The target was a bacterial rhodanese domain-containing protein with the sequence: MALKKNFTDLANEAKSRIREITPQEVAQKLNNRAAGWVLIDVRENDEFRAGHLPGARGIGRGVLEYHIADEVPDTETEIILYCRGGNRSALAADALREMGYTNVFSMSGGYREWTQDAARPVTTEGEPIQH

The starting nanobody, numbered sequentially along its chain, was: QVQLVETGGGLVQAGGSLRLSCATSGFTIRYDAMGWYRQAPGKERELVASIGYQGYAYYADSVKGRFTISRDNAKNTISLEMNSLKPDDTAVYYCNIVGYRGRPYDNWGQGTQVTVSS

The two are predicted to dock like this:
Amino acid sequence: MALKKNFTDLANEAKSRIREITPQEVAQKLNNRAAGWVLIDVRENDEFRAGHLPGARGIGRGVLEYHIADEVPDTETEIILYCRGGNRSALAADALREMGYTNVFSMSGGYREWTQDAARPVTTEGEPIQH
Amino acid sequence: QVQLVETGGGLVQAGGSLRLSCATSGFTIRYDAMGWYRQAPGKERELVASIGYQGYAYYADSVKGRFTISRDNAKNTISLEMNSLKPDDTAVYYCNIVGYRGRPYDNWGQGTQVTVSS
């Protein structure tokens, strides 16, 4: 019995329904000191502690839906999600869309693409959300 | 403000083909997933295909293998190539943003009528 869909199939299907934003555009938001948006790292806690985007909240993919309504109660708030490569965050964006969040993006290429440009900032400050 | 203009509909015999086009203006679609919807008389509007910014596509089971969605971000257009048309495909076809504010954008175009005769 073969799988009907693998992880990549599920992520690509999500990418047909969600909004995506590039690392370059996220870097511009940070450079322009844009306000009123929430950046969420959905990687595992150890990944977050090892380095993440400035201002990101660490909310692991496995607990995101449980915490998001308390963390971002306004469903129209701009939310940008990222993971390591852009697949887990695509699935997460699709889940938040189903929950009624209307302004959610997944950052394409994820942390891996973010760190390919040495000019892009990273930090180890802050702690991820613990259950 | 935001405008969506659908073209390319018409009357065609079963087994025929049509190519729909959607021109968008008043916003940038490069972040958004875009979709083609259809509404037959007495039925609710349904999503038949969608395509994300990077080109990943979804198709409803009823059209999979027969319809192809594509987008041109530089021209702000999306297209639907419809092959092997069936009478059940008869509907007004609309394009719109997918998932915006938890549902399709409220400002619909006039749509384009597709009529498939047996």

All structures and binding effects described here were computed rather than measured, and however plausible, they remain predictions.

The first design combined two binder mutations, Y31→D in CDR1 and G52→S in CDR2. Y31 had rested against target residues I21, E25 and F105, hydrogen bonding to E25 and pairing its backbone with that of E20, while G52 had only grazed the target's K15 and S16. The pair was computed to be strongly unfavorable, and no reliable binding pose emerged. Aspartate would replace an aromatic ring with a negative charge near two target glutamates, and serine might crowd the helix carrying K15 and S16. Either could have been responsible.

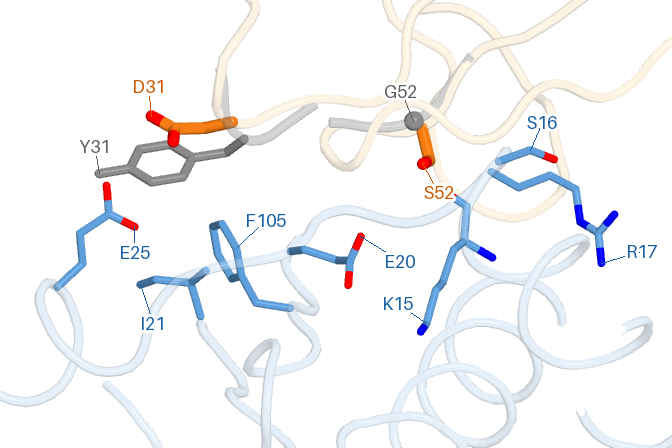
Y31→D and G52→S laid onto the earlier pose near target K15, S16, E20, E25 and F105, with old side chains gray, new ones orange and target residues blue. Each close-up shows one of several predicted models, with close polar atoms joined by dashes; the text goes by what most predictions agree on, which may be fewer bonds.

The second design, also made from the starting sequence, paired G52→N with Y56→L in CDR2. G52 had lain beside target K15 and S16, and Y56 had packed against N12 and K15 on the same helix. The modelled interface deteriorated severely, leaving the binder without a dependable placement. Asparagine may have needed more room than was available, or leucine may have covered the helix less well than a flat ring; the two effects could not be separated.

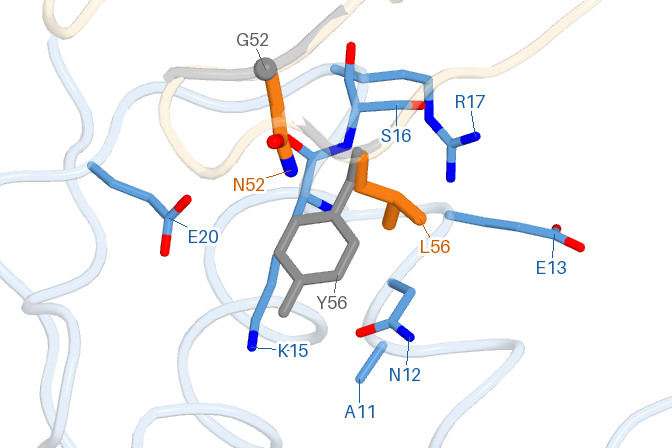
G52→N and Y56→L laid onto the earlier pose, with target N12, K15 and S16 among the residues shown.

In CDR3, V98→R replaced a valine that had leaned against the target's R17. This mutation was computed to be highly unfavorable. No trustworthy complex remained to inspect, but a long, positively charged side chain next to a target arginine would probably cause both repulsion and crowding.

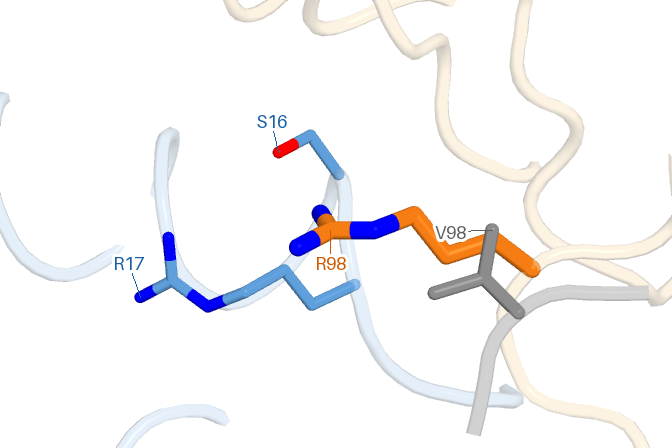
V98→R with target S16 and R17.

Y31→E was then tested alone, exchanging the tyrosine that had contacted target E20, I21, E25 and F105. The modelled interface deteriorated sharply, and the binder's position became uncertain. A single acidic substitution here was therefore enough to do the damage, plausibly because it gave up the ring's packing while facing the like charges of E20 and E25.

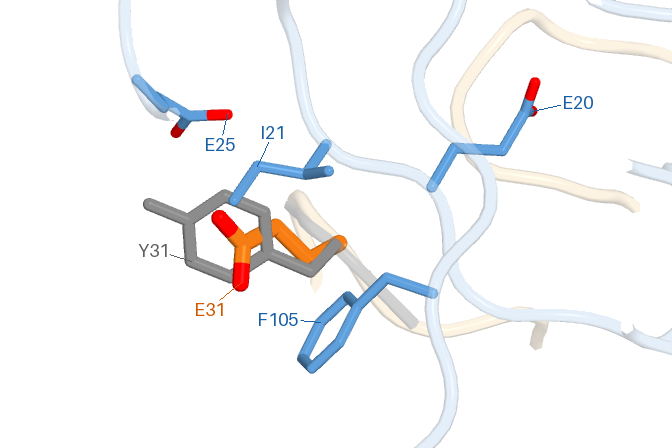
Y31→E with target E20, I21, E25 and F105.

The next design carried A57→S, at a CDR2 alanine that had just brushed target S16. Its computed effect was neutral, and the starting sequence remained the current lead. Serine made the same marginal contact, suggesting that the added hydroxyl had little to do at this edge of the interface.

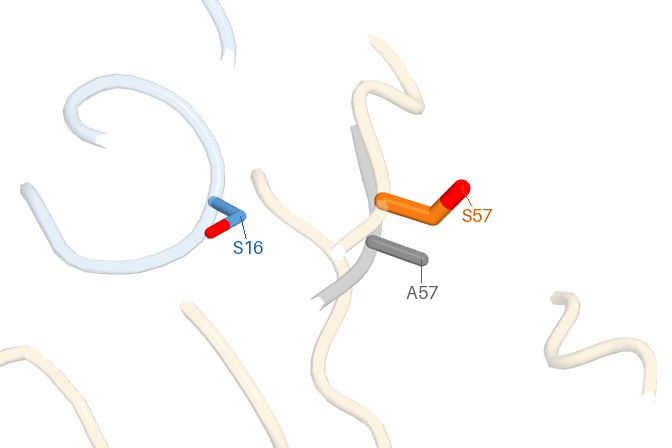
A57→S beside target S16.

S50→Q in CDR2 and R101→S in CDR3 were introduced together. S50 had hydrogen bonded to the backbone of target S16, and R101 had lain against target T102, their backbones joined by a hydrogen bond. The combination was computed to be very unfavorable and gave no credible pose. Glutamine may have been too long to reproduce serine's close bond, whereas a backbone bond at 101 could in principle survive a new side chain. That made position 50 the likelier cause, although neither mutation was tested alone.

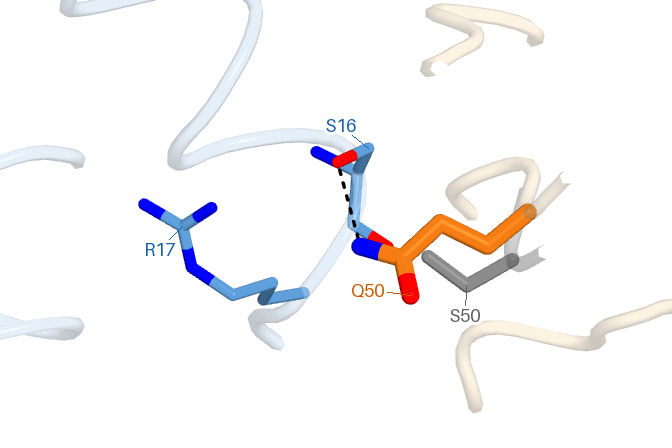
S50→Q with target S16 and R17.

With D32→E, a CDR1 aspartate that had formed a salt bridge to target R19 was lengthened by one methylene group. The modelled interface improved, and this design became the current lead. Glutamate kept the salt bridge and also packed against R19. In this setting, its extra reach may have let it lie along the arginine while still pairing the charges.

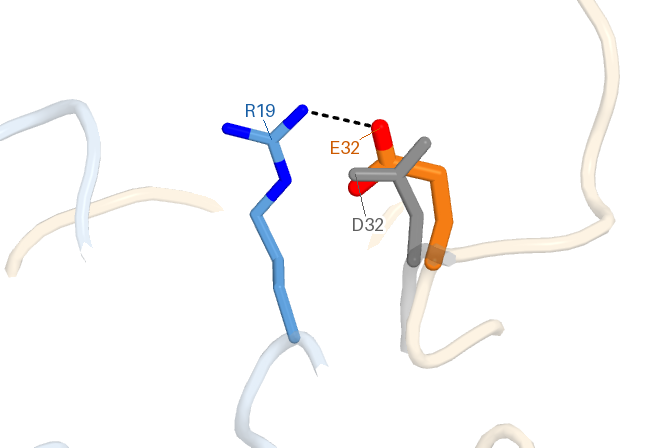
D32→E beside target R19.

On that background, Y31→N was combined with Y53→K in CDR2. In the current lead, Y31 had hydrogen bonded to target E25 and packed against E25 and F105, while Y53 had rested on target E20 and T22. The pair was computed to be favorable, and both mutations were carried forward. N31 hydrogen bonded to E25 and to the backbone of E20, and also showed the backbone pairing with E20 seen in the starting design. K53 lay against E20 and formed a salt bridge with E25.

Neither mutation could be given the credit alone, but a ring at position 31 was evidently dispensable in this combination. Unlike the acidic side chains tried earlier, asparagine is neutral and can donate hydrogen bonds, which probably suited the neighboring glutamates.

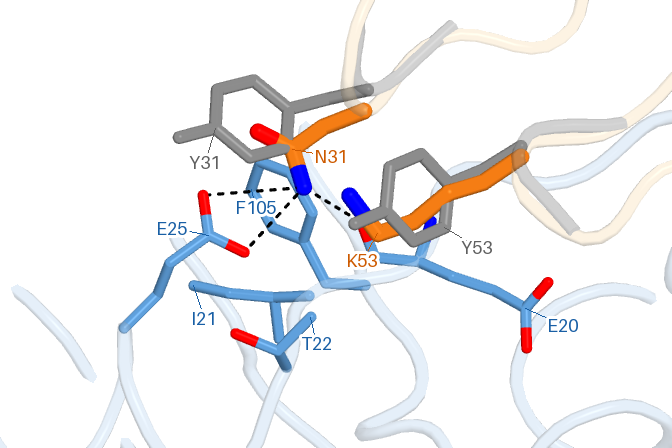
Y31→N and Y53→K with target E20, I21, T22, E25 and F105.

The following design made the single mutation Y56→D, at the tyrosine that had covered target N12 and K15. A large deterioration of the modelled interface followed, with no well-defined binding arrangement. Although aspartate might have been expected to attract K15, any such attraction apparently could not replace the broad surface of the ring. The earlier design containing leucine here was consistent with that reading.

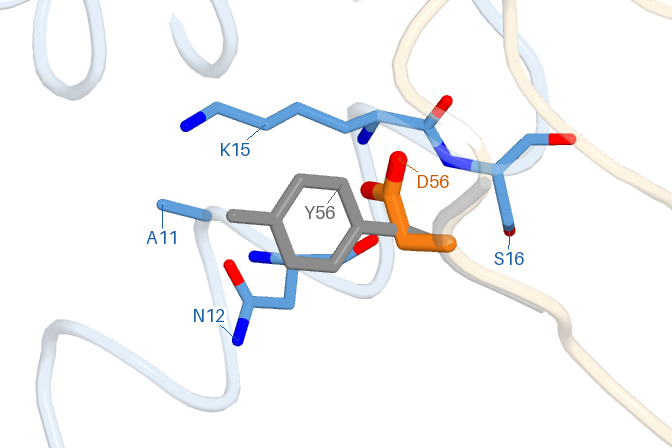
Y56→D laid onto the earlier pose, with target A11, N12, K15 and S16.

K53→P exchanged the lysine that had packed against target E20 and paired its charge with E25. The mutation was computed to be favorable, so the proline design took over as the current lead. P53 retained the contact with E20 but lost the salt bridge, and the contacts alone did not explain the gain. One possibility is that proline, which restricts backbone motion, held CDR2 in a shape suited to the target.

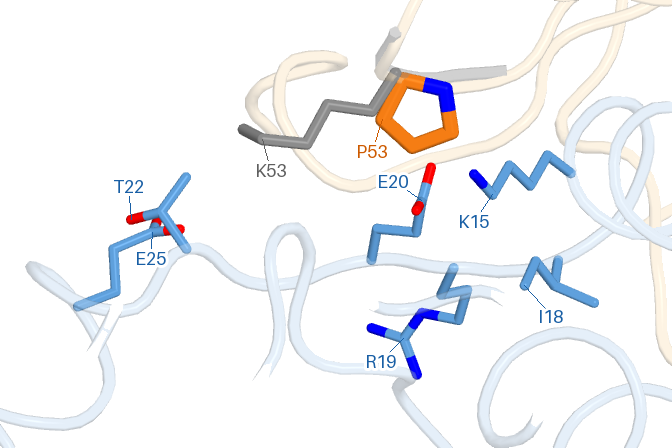
K53→P with nearby target residues including R19, E20, T22 and E25.

P53→H then put an imidazole side chain where proline had rested against target E20. The modelled interface deteriorated, and proline was kept. Histidine still packed against E20, as had every residue tried at this position. The difference may thus have lain in the conformation of the loop, though the contacts could not establish this.

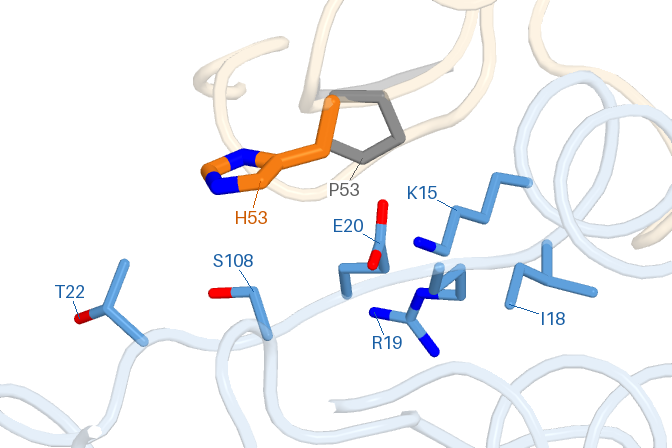
P53→H with target residues including R19, E20, T22 and S108.

Farther along CDR2, Y58→H altered a tyrosine that had made only glancing contact with target S16. The modelled interface neither improved nor deteriorated appreciably, and the mutation was not retained. Histidine settled against target E13, but this new contact was perhaps too peripheral to matter.

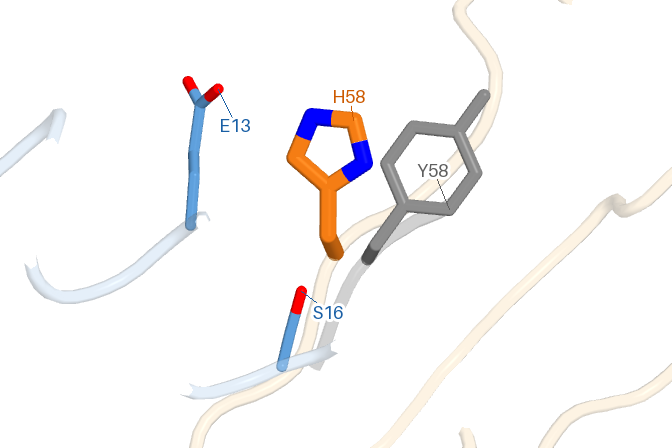
Y58→H with target E13 and S16.

R101→K exchanged one basic residue for another in CDR3. Although R101 had touched target T102 in the starting design, it had no persistent target contact in the current lead. The change was computed to be neutral, so arginine stayed. Lysine only skimmed T102, suggesting that neither side chain contributed much in this background.

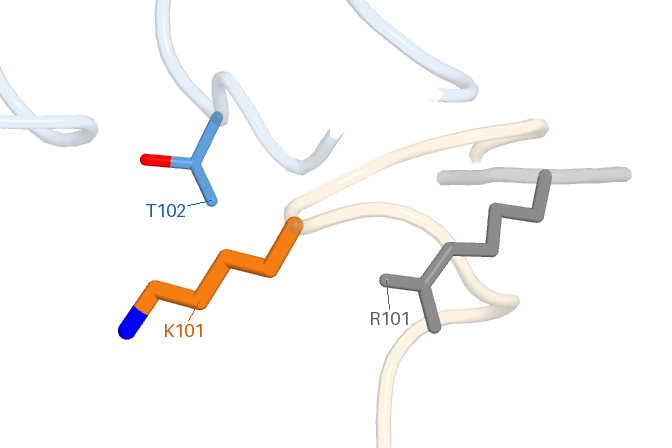
R101→K near target T102, with the old binder laid onto the new pose.

Another design used V98→L to enlarge the hydrophobic residue that had packed against target R17. The modelled interface held about level, and the current lead was unchanged. Leucine maintained the contact with R17, while binder P53 gained one with target R19. Set beside the arginine result, this implied that position 98 could accept a little more bulk, though not a long, positively charged side chain.

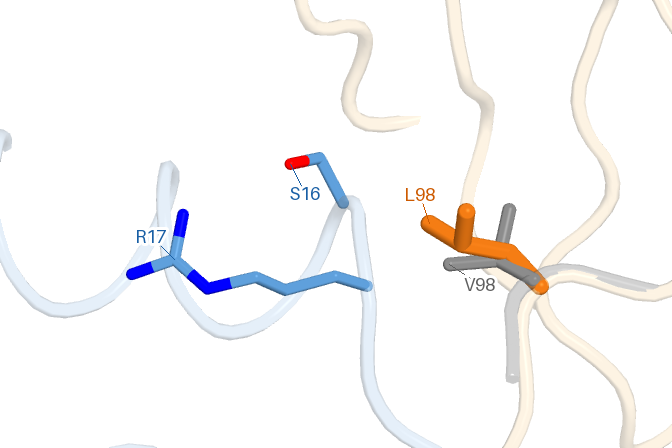
V98→L with target S16 and R17.

G52→I placed a branched side chain on the CDR2 position that had lightly touched target K15 and S16. It was computed to be strongly unfavorable, and the binder could no longer be placed with confidence. Glycine's sparse contacts probably concealed a tight space or a backbone conformation that other residues adopt poorly. Either explanation would also fit the serine and asparagine designs, although only this design isolated the position.

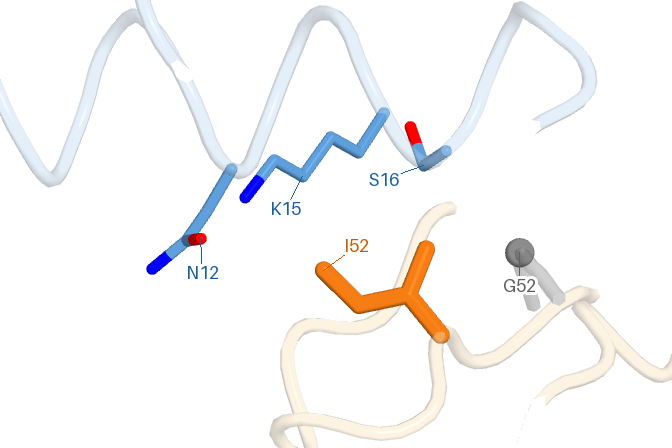
G52→I with target N12, K15 and S16.

E32→D restored the original aspartate in place of the glutamate that had both packed against target R19 and formed a salt bridge with it. The computed result was essentially unchanged, and glutamate was retained. Aspartate preserved the salt bridge without the packing. The earlier advantage of glutamate may therefore have depended on the surrounding residues, since positions 31 and 53 had changed in the meantime.

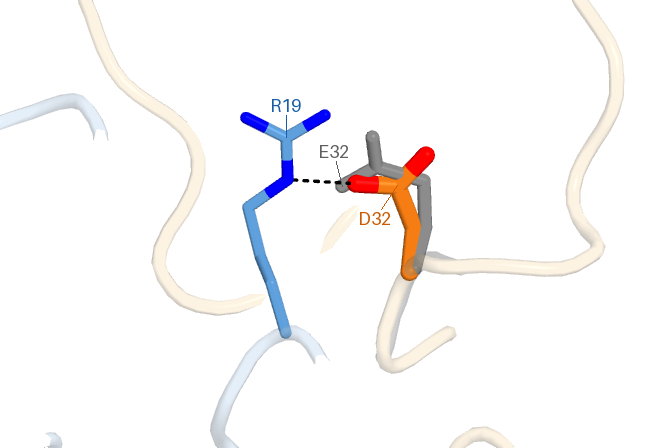
E32→D beside target R19.

The best design overall was the one obtained with K53→P. It differed from the start by Y31→N, D32→E and Y53→P, and its modelled interface was greatly improved and confidently predicted. Its sequence was: QVQLVETGGGLVQAGGSLRLSCATSGFTIRNEAMGWYRQAPGKERELVASIGPQGYAYYADSVKGRFTISRDNAKNTISLEMNSLKPDDTAVYYCNIVGYRGRPYDNWGQGTQVTVSS

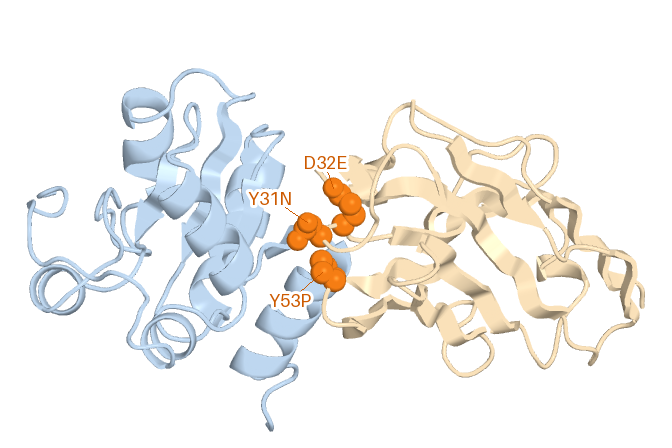
The whole final complex, with the target pale blue, the binder pale orange and the side chains that differ from the start as orange spheres.

Taken together, the predictions favored a binder whose CDR1 matched the charges and backbone of the target's R19 to I21 strand and the nearby E25. Binder R30 formed a salt bridge with E25, and an acidic residue at 32 paired with R19, with glutamate at least as good as aspartate. Position 31 was best served by a neutral hydrogen bond donor, with asparagine engaging target E20 and E25. In CDR2, proline was preferred to lysine or histidine at 53, against E20, while the unvaried Q54 hydrogen bonded to E20 and packed against it and target S108.

Along the target helix from N12 to R17, the predictions favored keeping glycine at binder position 52, the tyrosine ring at 56 and, less certainly, the short serine at 50 that bonded to the backbone of S16. Target R17 was met by the nonpolar A33 and by valine or leucine at 98. CDR3 added a backbone hydrogen bond from G99 to target R97 and packing of Y100 against target T102, though neither position was varied. Binder positions 57, 58 and 101 tolerated conservative changes. The changes to avoid, according to the predictions, were a negative charge at 31 or 56, arginine at 98, and added bulk at 52 and probably at 50.